Mutating a minibinder against an IS200/IS605 family transposase

The surface in question, on an IS200/IS605 family transposase from Bacteroidota, combines an exposed beta-strand edge, neighbouring helices and a short strand near the C terminus. It carries aromatic and aliphatic side chains interspersed with charged ones. The binder has 69 residues, with three strands and a helix.

Target sequence: MSYVKIWVHIVWATKRRQRTLTAGVRRELISHIKHNARQKRIVLDCLNGHDDHLHALIRPQPEQSISKVVQLLKGESAHWANEQKTIPHKLEWAKGYFAISVSESGVKQIRAYIAKQEEHHQRKTFAQEYTEFIDRFGFVRIADEAGTPV

Starting binder: DDDDYLEMILHVNEKEKELRLIISKKDKNGKVKKEIEFIEKVEKGIMKKAFKIAEIGIAGPDEIDEELS

Structure prediction before any mutation:
């Protein structure tokens, strides 16, 4: 017996990592995003985050591109949040997002990771994290559609 | 363009013990303008490493996009 489901872990952050997602704001925003996802037939398994970012676990339908799903969730949520009197700061998302493909066997681990976001959110400076990421993984600066420095 | 965005996709191949990171700069319609791909073999703890990459990716998406510029 063989079956496959496509799961994607999506992460996106506020512009410049501004800490606009206070606990109350975050709860309202998450509730709204879940409702919006249901209306748009986006299978959103879980959604959680912290003061400056959100993690979503989605199961896209065959006709849904990841970029379109992210556009629908991010764009609408920022617009909605900025219309709410209970949300005092303008919400802007950083451009871009991070996506991780998830096998069915990994879904439980991802759910646990997303549920524990406050415990996992320990910031290093951007310079420290960026340098460690690039050097340790062997990733290079991403100018390689112009890949060598010009 | 000012509507371009950065997409970072990490493929985790547990069987082959391989991470593949694809970073694309896309226009507002989703068309790829620039793309780079990295491959790394990870003998142990591939999921732990994948989570660490996710943490770094959210730390500075604007700064990563600026490096592409």
């Amino acid at each position: 017996m063989s079956y496959v489901k496509i799961w994607v872990h999506i992460v996106w952050a506020t512009k410049r990592r501004q800490r606009t997602l206070t606990a109350g704001v975050r709860r309202e925003l998450i509730s709204h995003i879940k409702h919006n996802a249901r209306q748009k037939r986006i299978v959103l398994d879980c959604l959680n985050g912290h003061d400056d970012h959100l993690h979503a676990l989605i199961r896209p339908q065959p006709e849904q591109s990841i970029s379109k799903v992210v556009q629908l969730l991010k764009g609408e949520s920022a617009h909605w949040a900025n219309e709410q009197k209970t949300i005092p700061h303008k919400l802007e998302w950083a451009k871009g997002y991070f996506a991780i493909s998830v096998s069915e066997s990994g879904v439980k681990q991802i759910r646990a990771y997303i549920a524990k976001q406050e415990e996992h959110h320990q910031r290093k400076t951007f310079a420290q994290e960026y340098t460690e990421f690039i050097d340790r993984f062997g990733f290079v600066r991403i100018a390689d559609e112009a890949g060598t420095p010009v | 363009d000012d509507d371009d965005y950065l997409e970072m996709i990490l493929h985790v191949n547990e069987k082959e013990k391989e991470l593949r990171l694809i970073i694309s700069k896309k226009d507002k319609n989703g068309k790829v303008k620039k793309e780079i791909e990295f491959i790394e073999k990870v003998e142990k703890g591939i999921m732990k490493k994948a989570f660490k990459i996710a943490e770094i990716g959210i730390a500075g998406p604007d700064e990563i996009d600026e490096e592409l510029s």

Each trial mutates the best design so far and is compared with it. All structures and effects described here are predictions from models, and none has been checked by experiment.

1. F38W/I56V is predicted to be neutral. It enlarges an aromatic residue on the binder's third strand and trims a hydrophobic one in its helix. Neither this variant nor the starting design can be placed reliably on the target, so there are no contacts to compare, and the starting design stays.

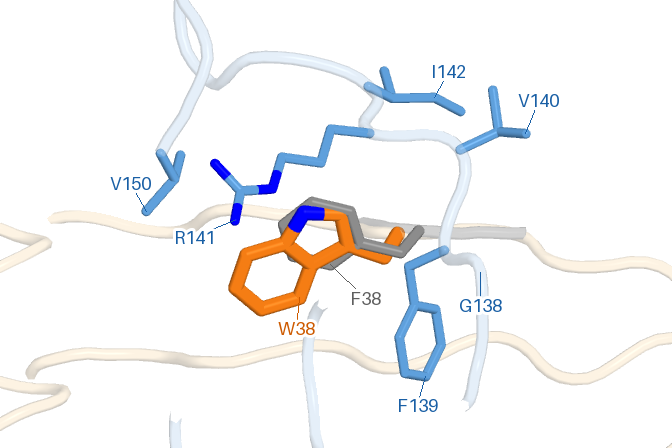
F38W near target Phe139, Val140 and Ile142, with the old side chain in gray, the new one in orange and target residues in blue. Dashes in these pictures mark polar contacts in a single prediction; the text follows the consensus of the predictions, so the two can differ.

2. L21M/A54I also comes out neutral in the prediction. The second strand gets a more flexible side chain and the helix a bulkier one, but the binding mode remains undefined. Neither mutation is kept.

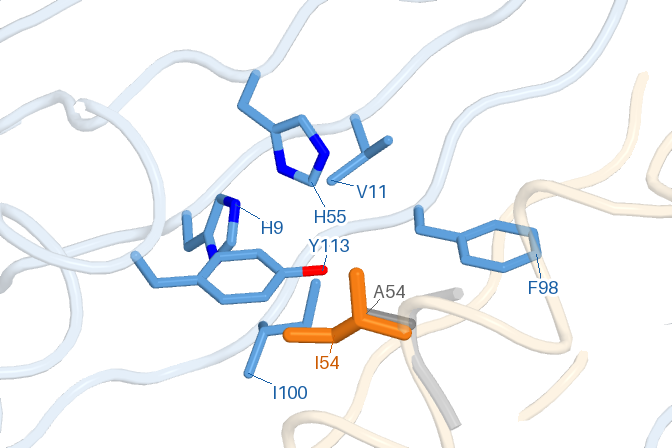
A54I with target His9, Val11, Phe98 and Ile100.

3. With F38W/D62Q, affinity is expected to stay about the same. The tryptophan now comes with the removal of a negative charge from the helix, and the binder still finds no dependable position, so the pair is dropped.

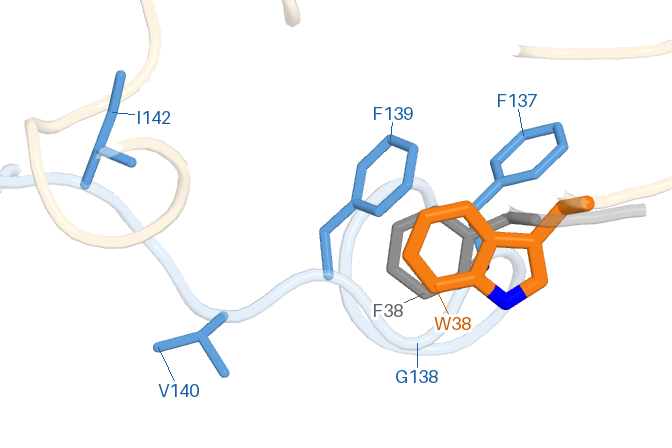
F38W with target Phe137, Phe139 and Val140.

4. M8L/I58K is predicted to be deleterious. The first-strand change is conservative, while the helix exchanges a hydrophobic side chain for a charged one. That could be costly at a buried site, but the placement is too uncertain to blame either mutation.

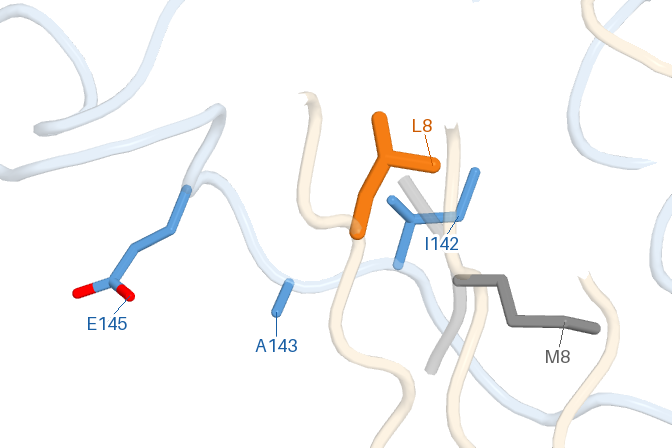
M8L near target Ile142, Ala143 and Glu145, with the old binder laid onto the new pose.

5. E7P/L21E is expected to reduce affinity. Again there are no trustworthy contacts to consult. On general grounds, proline removes a backbone NH that a strand can use for pairing, and glutamate is a poor substitute for leucine in hydrophobic packing.

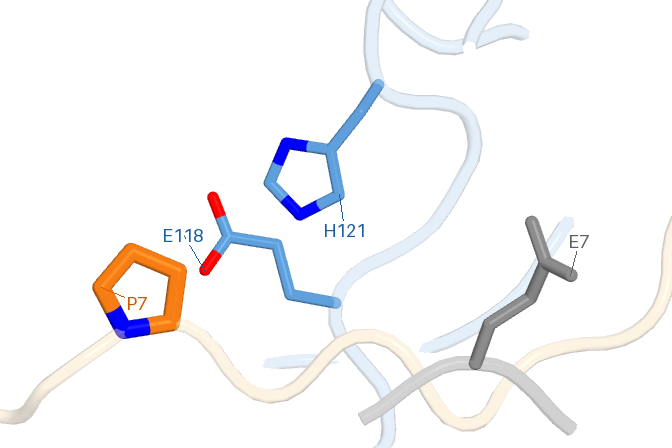
E7P near target Glu118 and His121, with the old binder superimposed on the new pose.

6. I39V/G60L is predicted to be beneficial. The binder now adopts a defined position, with Leu60 in its helix resting against target Tyr130, while Val39 makes no consistent contact. Leucine offers a nonpolar surface and favors a helix more than glycine does, which may explain the gain, although the two mutations are not separated. Both are carried forward.

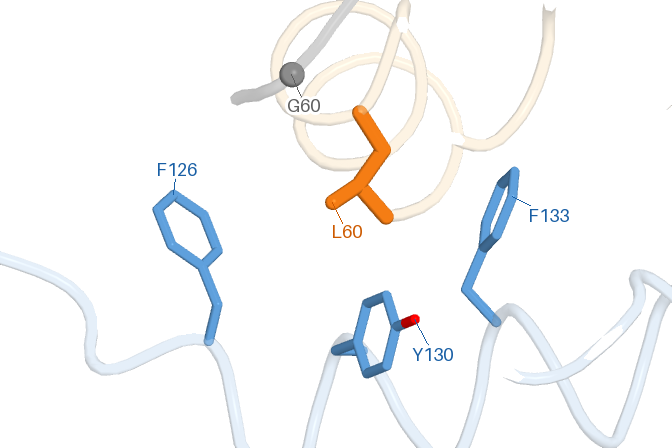
G60L with target Phe126, Tyr130 and Phe133.

7. For F51H, the predicted effect is deleterious. Phe51 in the binder's helix sits against target His9, Ile110 and Tyr113. Histidine keeps the latter two but loses His9, suggesting that a smaller, more polar ring fills this largely hydrophobic pocket less well.

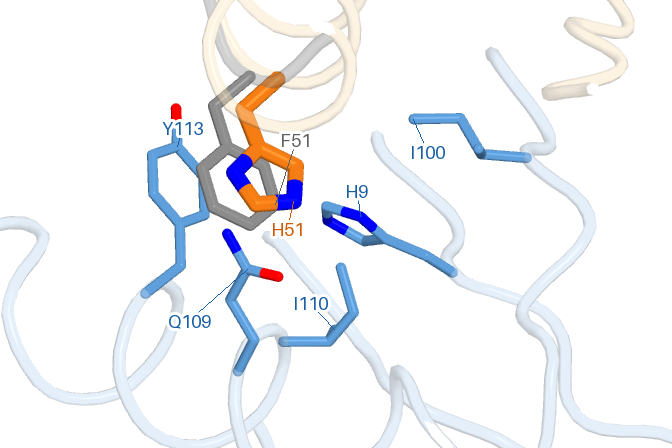
F51H with target His9, Ile110 and Tyr113.

8. K52E is expected to reduce affinity sharply. Lys52 in the helix only grazes target Glu129, yet reversing its charge leaves the binder without a reliable placement. Repulsion from this acidic part of the target is a plausible cause, since charges interact even without close packing.

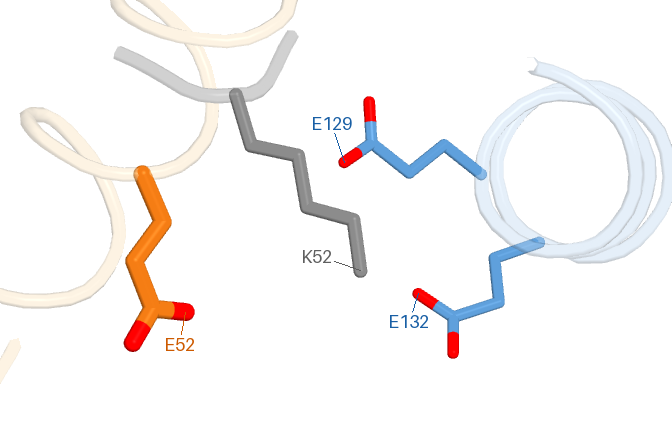
K52E near target Glu129 and Glu132, with the variant laid onto the earlier design's pose.

9. Y5A/E14F is predicted to be strongly deleterious. Beforehand, Tyr5 on the first strand lies along target Lys95, Gly96 and Tyr97, and Glu14 in a loop hydrogen bonds to target Ser103. Alanine removes the ring, phenylalanine cannot make that side-chain bond, and the defined binding mode disappears. Either loss could be responsible.

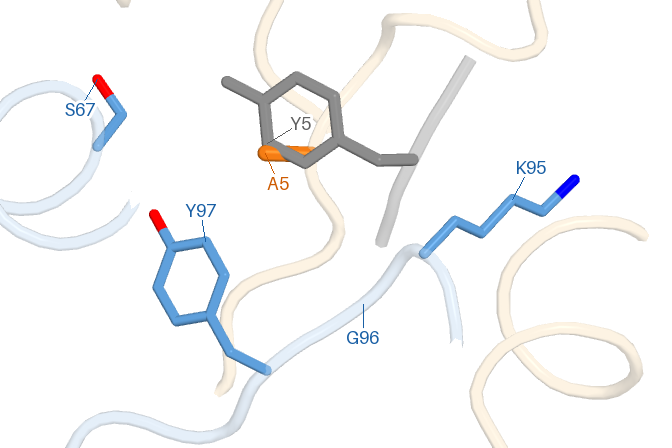
Y5A with target Ser67, Lys95, Gly96 and Tyr97.

10. Lower affinity is expected from F51Y/E55F. Tyr51 retains target Ile110 but loses His9 and Tyr113. In the same helix, Phe55 lies against target Glu129, removing a close pairing of negative charges but also Glu55's hydrogen bond to Tyr113. Binder Leu10 gains a backbone hydrogen bond to target Ser101, while binder Glu40, Met47 and Ile56 lose packing contacts. The helix seems to fit less well, through either mutation or both.

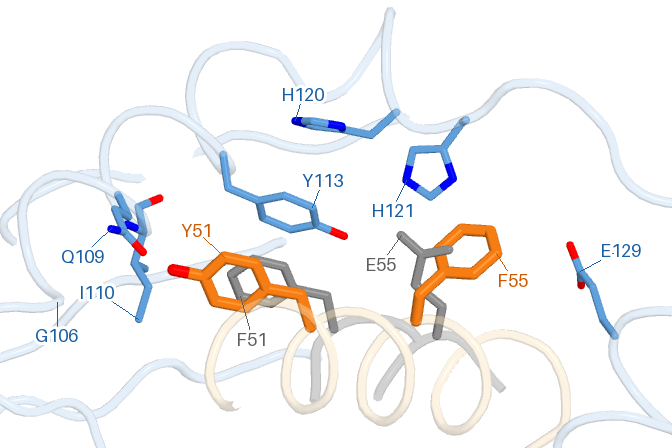
F51Y/E55F with target Gln109, Ile110, Tyr113 and Glu129.

11. L10T/F38W is predicted to be highly deleterious. Binder Leu10 contacts target Phe98 and Ile100 while its backbone pairs with Ala99 and Ser101, and binder Phe38 meets target Phe137 and Phe139. The variant cannot be placed with confidence. A shorter, polar threonine may weaken the packing beside the paired strands, or tryptophan may be too large. The earlier neutral trials with F38W say little, as they had no defined interface to disrupt.

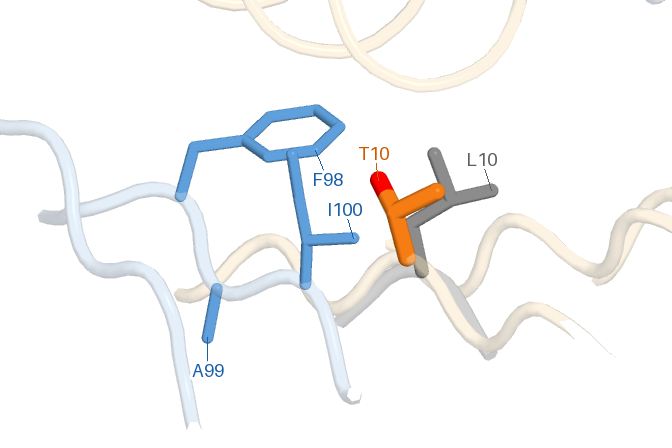
L10T near target Phe98, Ala99 and Ile100, with the variant superimposed on the earlier design's pose.

12. F38V alone is predicted to be neutral. Valine still reaches target Phe137 and Phe139, so a ring appears dispensable here. Elsewhere, binder Lys52 comes near the like-charged target Lys124, and binder Glu67 loses contact with Phe139. The best design so far keeps Phe38.

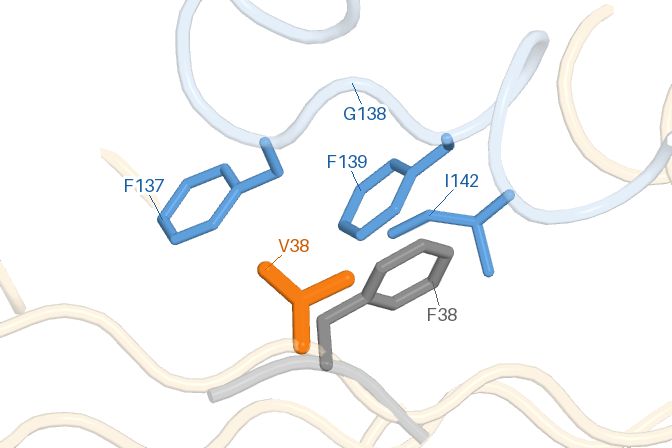
F38V with target Phe137, Phe139 and Ile142.

13. I36R is expected to enhance affinity. Ile36 on the third strand only brushes target Phe139, and arginine finds no steady partner. Binder Glu40 and Glu67 also lose their contacts with target Arg136 and Phe139, respectively. The contacts do not explain the gain, but Arg36 is carried forward.

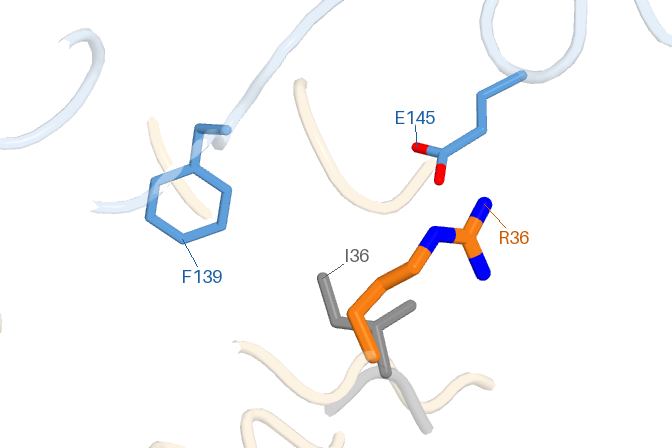
I36R with target Phe139 and Glu145.

14. A large drop in affinity is predicted for F38L/E55D. Leu38 still meets target Phe137 and Phe139, and Asp55 preserves the hydrogen bond to target Tyr113, so the contacts offer no explanation. Aspartate's shorter reach and lower helix propensity might matter, but so might the shape of leucine.

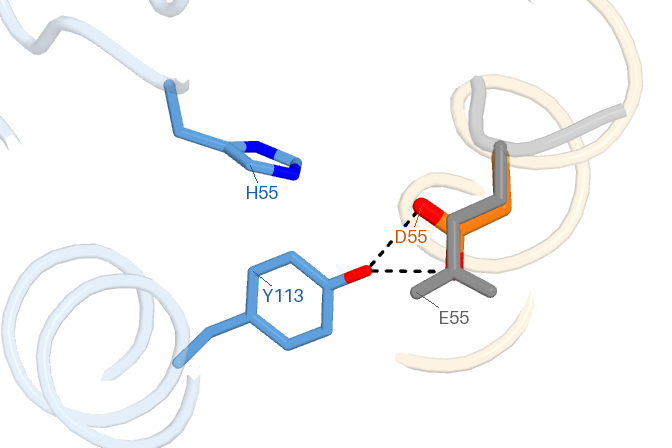
E55D with target His55 and Tyr113.

15. E40A/P61Q is predicted to be strongly beneficial. Glu40 on the third strand only skims target Arg136 and Phe137, whereas Ala40 settles against Phe139. Pro61 has no consistent partner, whereas Gln61 touches target Gly96 and hydrogen bonds to its backbone. A small nonpolar residue may suit the aromatic patch, and replacing proline may relax the helix, but their shares cannot be separated. The binder also shifts: its Leu10, His11 and Glu14 gain contacts with target Phe139, Ser101 and Ser105, respectively, while its Tyr5, Leu10 and Leu21 lose those with Gly96, Ile100 and Phe137. Both mutations are kept.

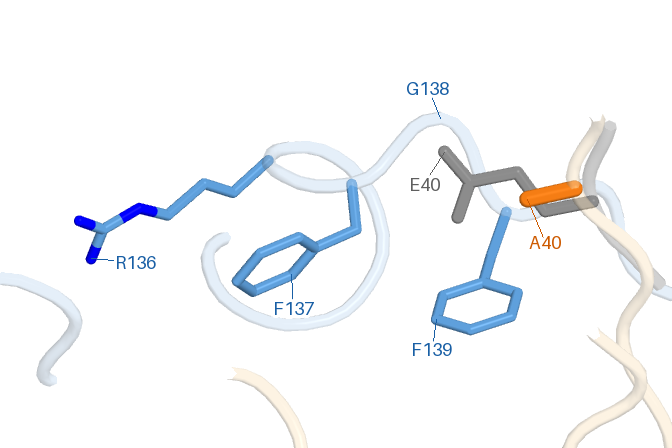
E40A with target Arg136, Phe137 and Phe139.

16. L19S/E63A is expected to reduce affinity greatly. Leu19 on the second strand rests against target Phe139, which serine scarcely reaches. In the helix, position 63 trades a marginal contact with target Gln128 for one with Tyr130. Elsewhere, binder Val12 loses target Val102 and exchanges its strand pairing with Ser101 for a different hydrogen bond, though binder Leu10 and Lys48 gain packing. Uncovering Phe139 is a plausible cause, but E63A may contribute, and neither is kept.

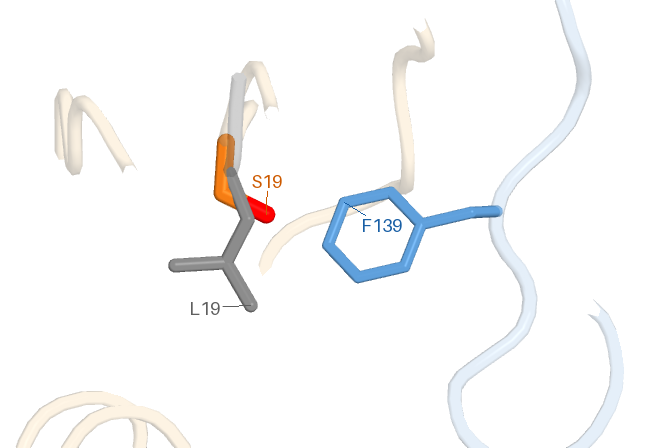
L19S with target Phe139.

The best design overall comes from trial 15 and carries I36R/I39V/E40A/G60L/P61Q. It is predicted to be far better than the starting design, with a confidently modelled interface.

Final binder: DDDDYLEMILHVNEKEKELRLIISKKDKNGKVKKEREFVAKVEKGIMKKAFKIAEIGIALQDEIDEELS

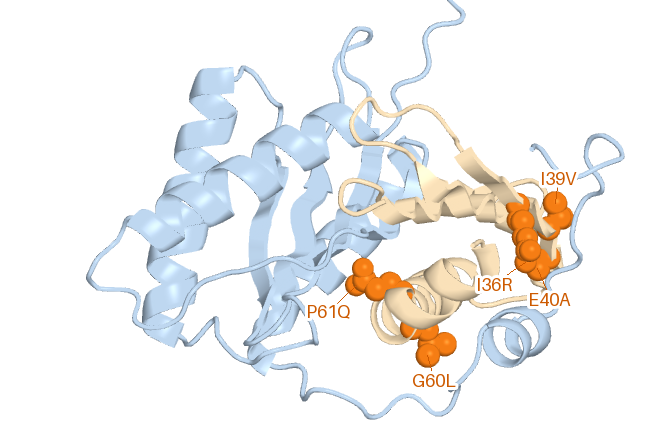
The final complex, with the target in pale blue, the binder in pale orange and the side chains changed by I36R/I39V/E40A/G60L/P61Q as orange spheres.

The predictions favor a binder that pairs with two target strands. The backbones of binder Leu6, Met8, Leu10 and Val12 run along target Tyr97, Ala99 and Ser101, while binder Glu37 and Val39 pair with target Ile142 and Val140.

Hydrophobic side chains cover the surface between them. Binder Leu10, Leu19, Leu21, Phe38, Ala40 and Ile53 surround target Phe139, and valine appears tolerable at position 38 in an earlier design. On the binder's helix, phenylalanine is the favored residue of those tried at 51, facing target His9, Ile110 and Tyr113, and Leu60 ends up against target Ala127, Gln128 and Phe133. Hydrogen-bonding side chains complete the interface: binder Glu14, Gln61 and Arg36 reach target Ser105, Gly96 and Tyr130, respectively, although Arg36 also lies close to the positive charge of target Arg141.

The clearest things to avoid in the binder are histidine at 51 and glutamate at 52, each predicted to be deleterious alone. Less certainly, because the evidence comes from paired mutations, the predictions discourage small polar residues at 10 and 19, removing the Tyr5 ring, and replacing Glu14 or Glu55.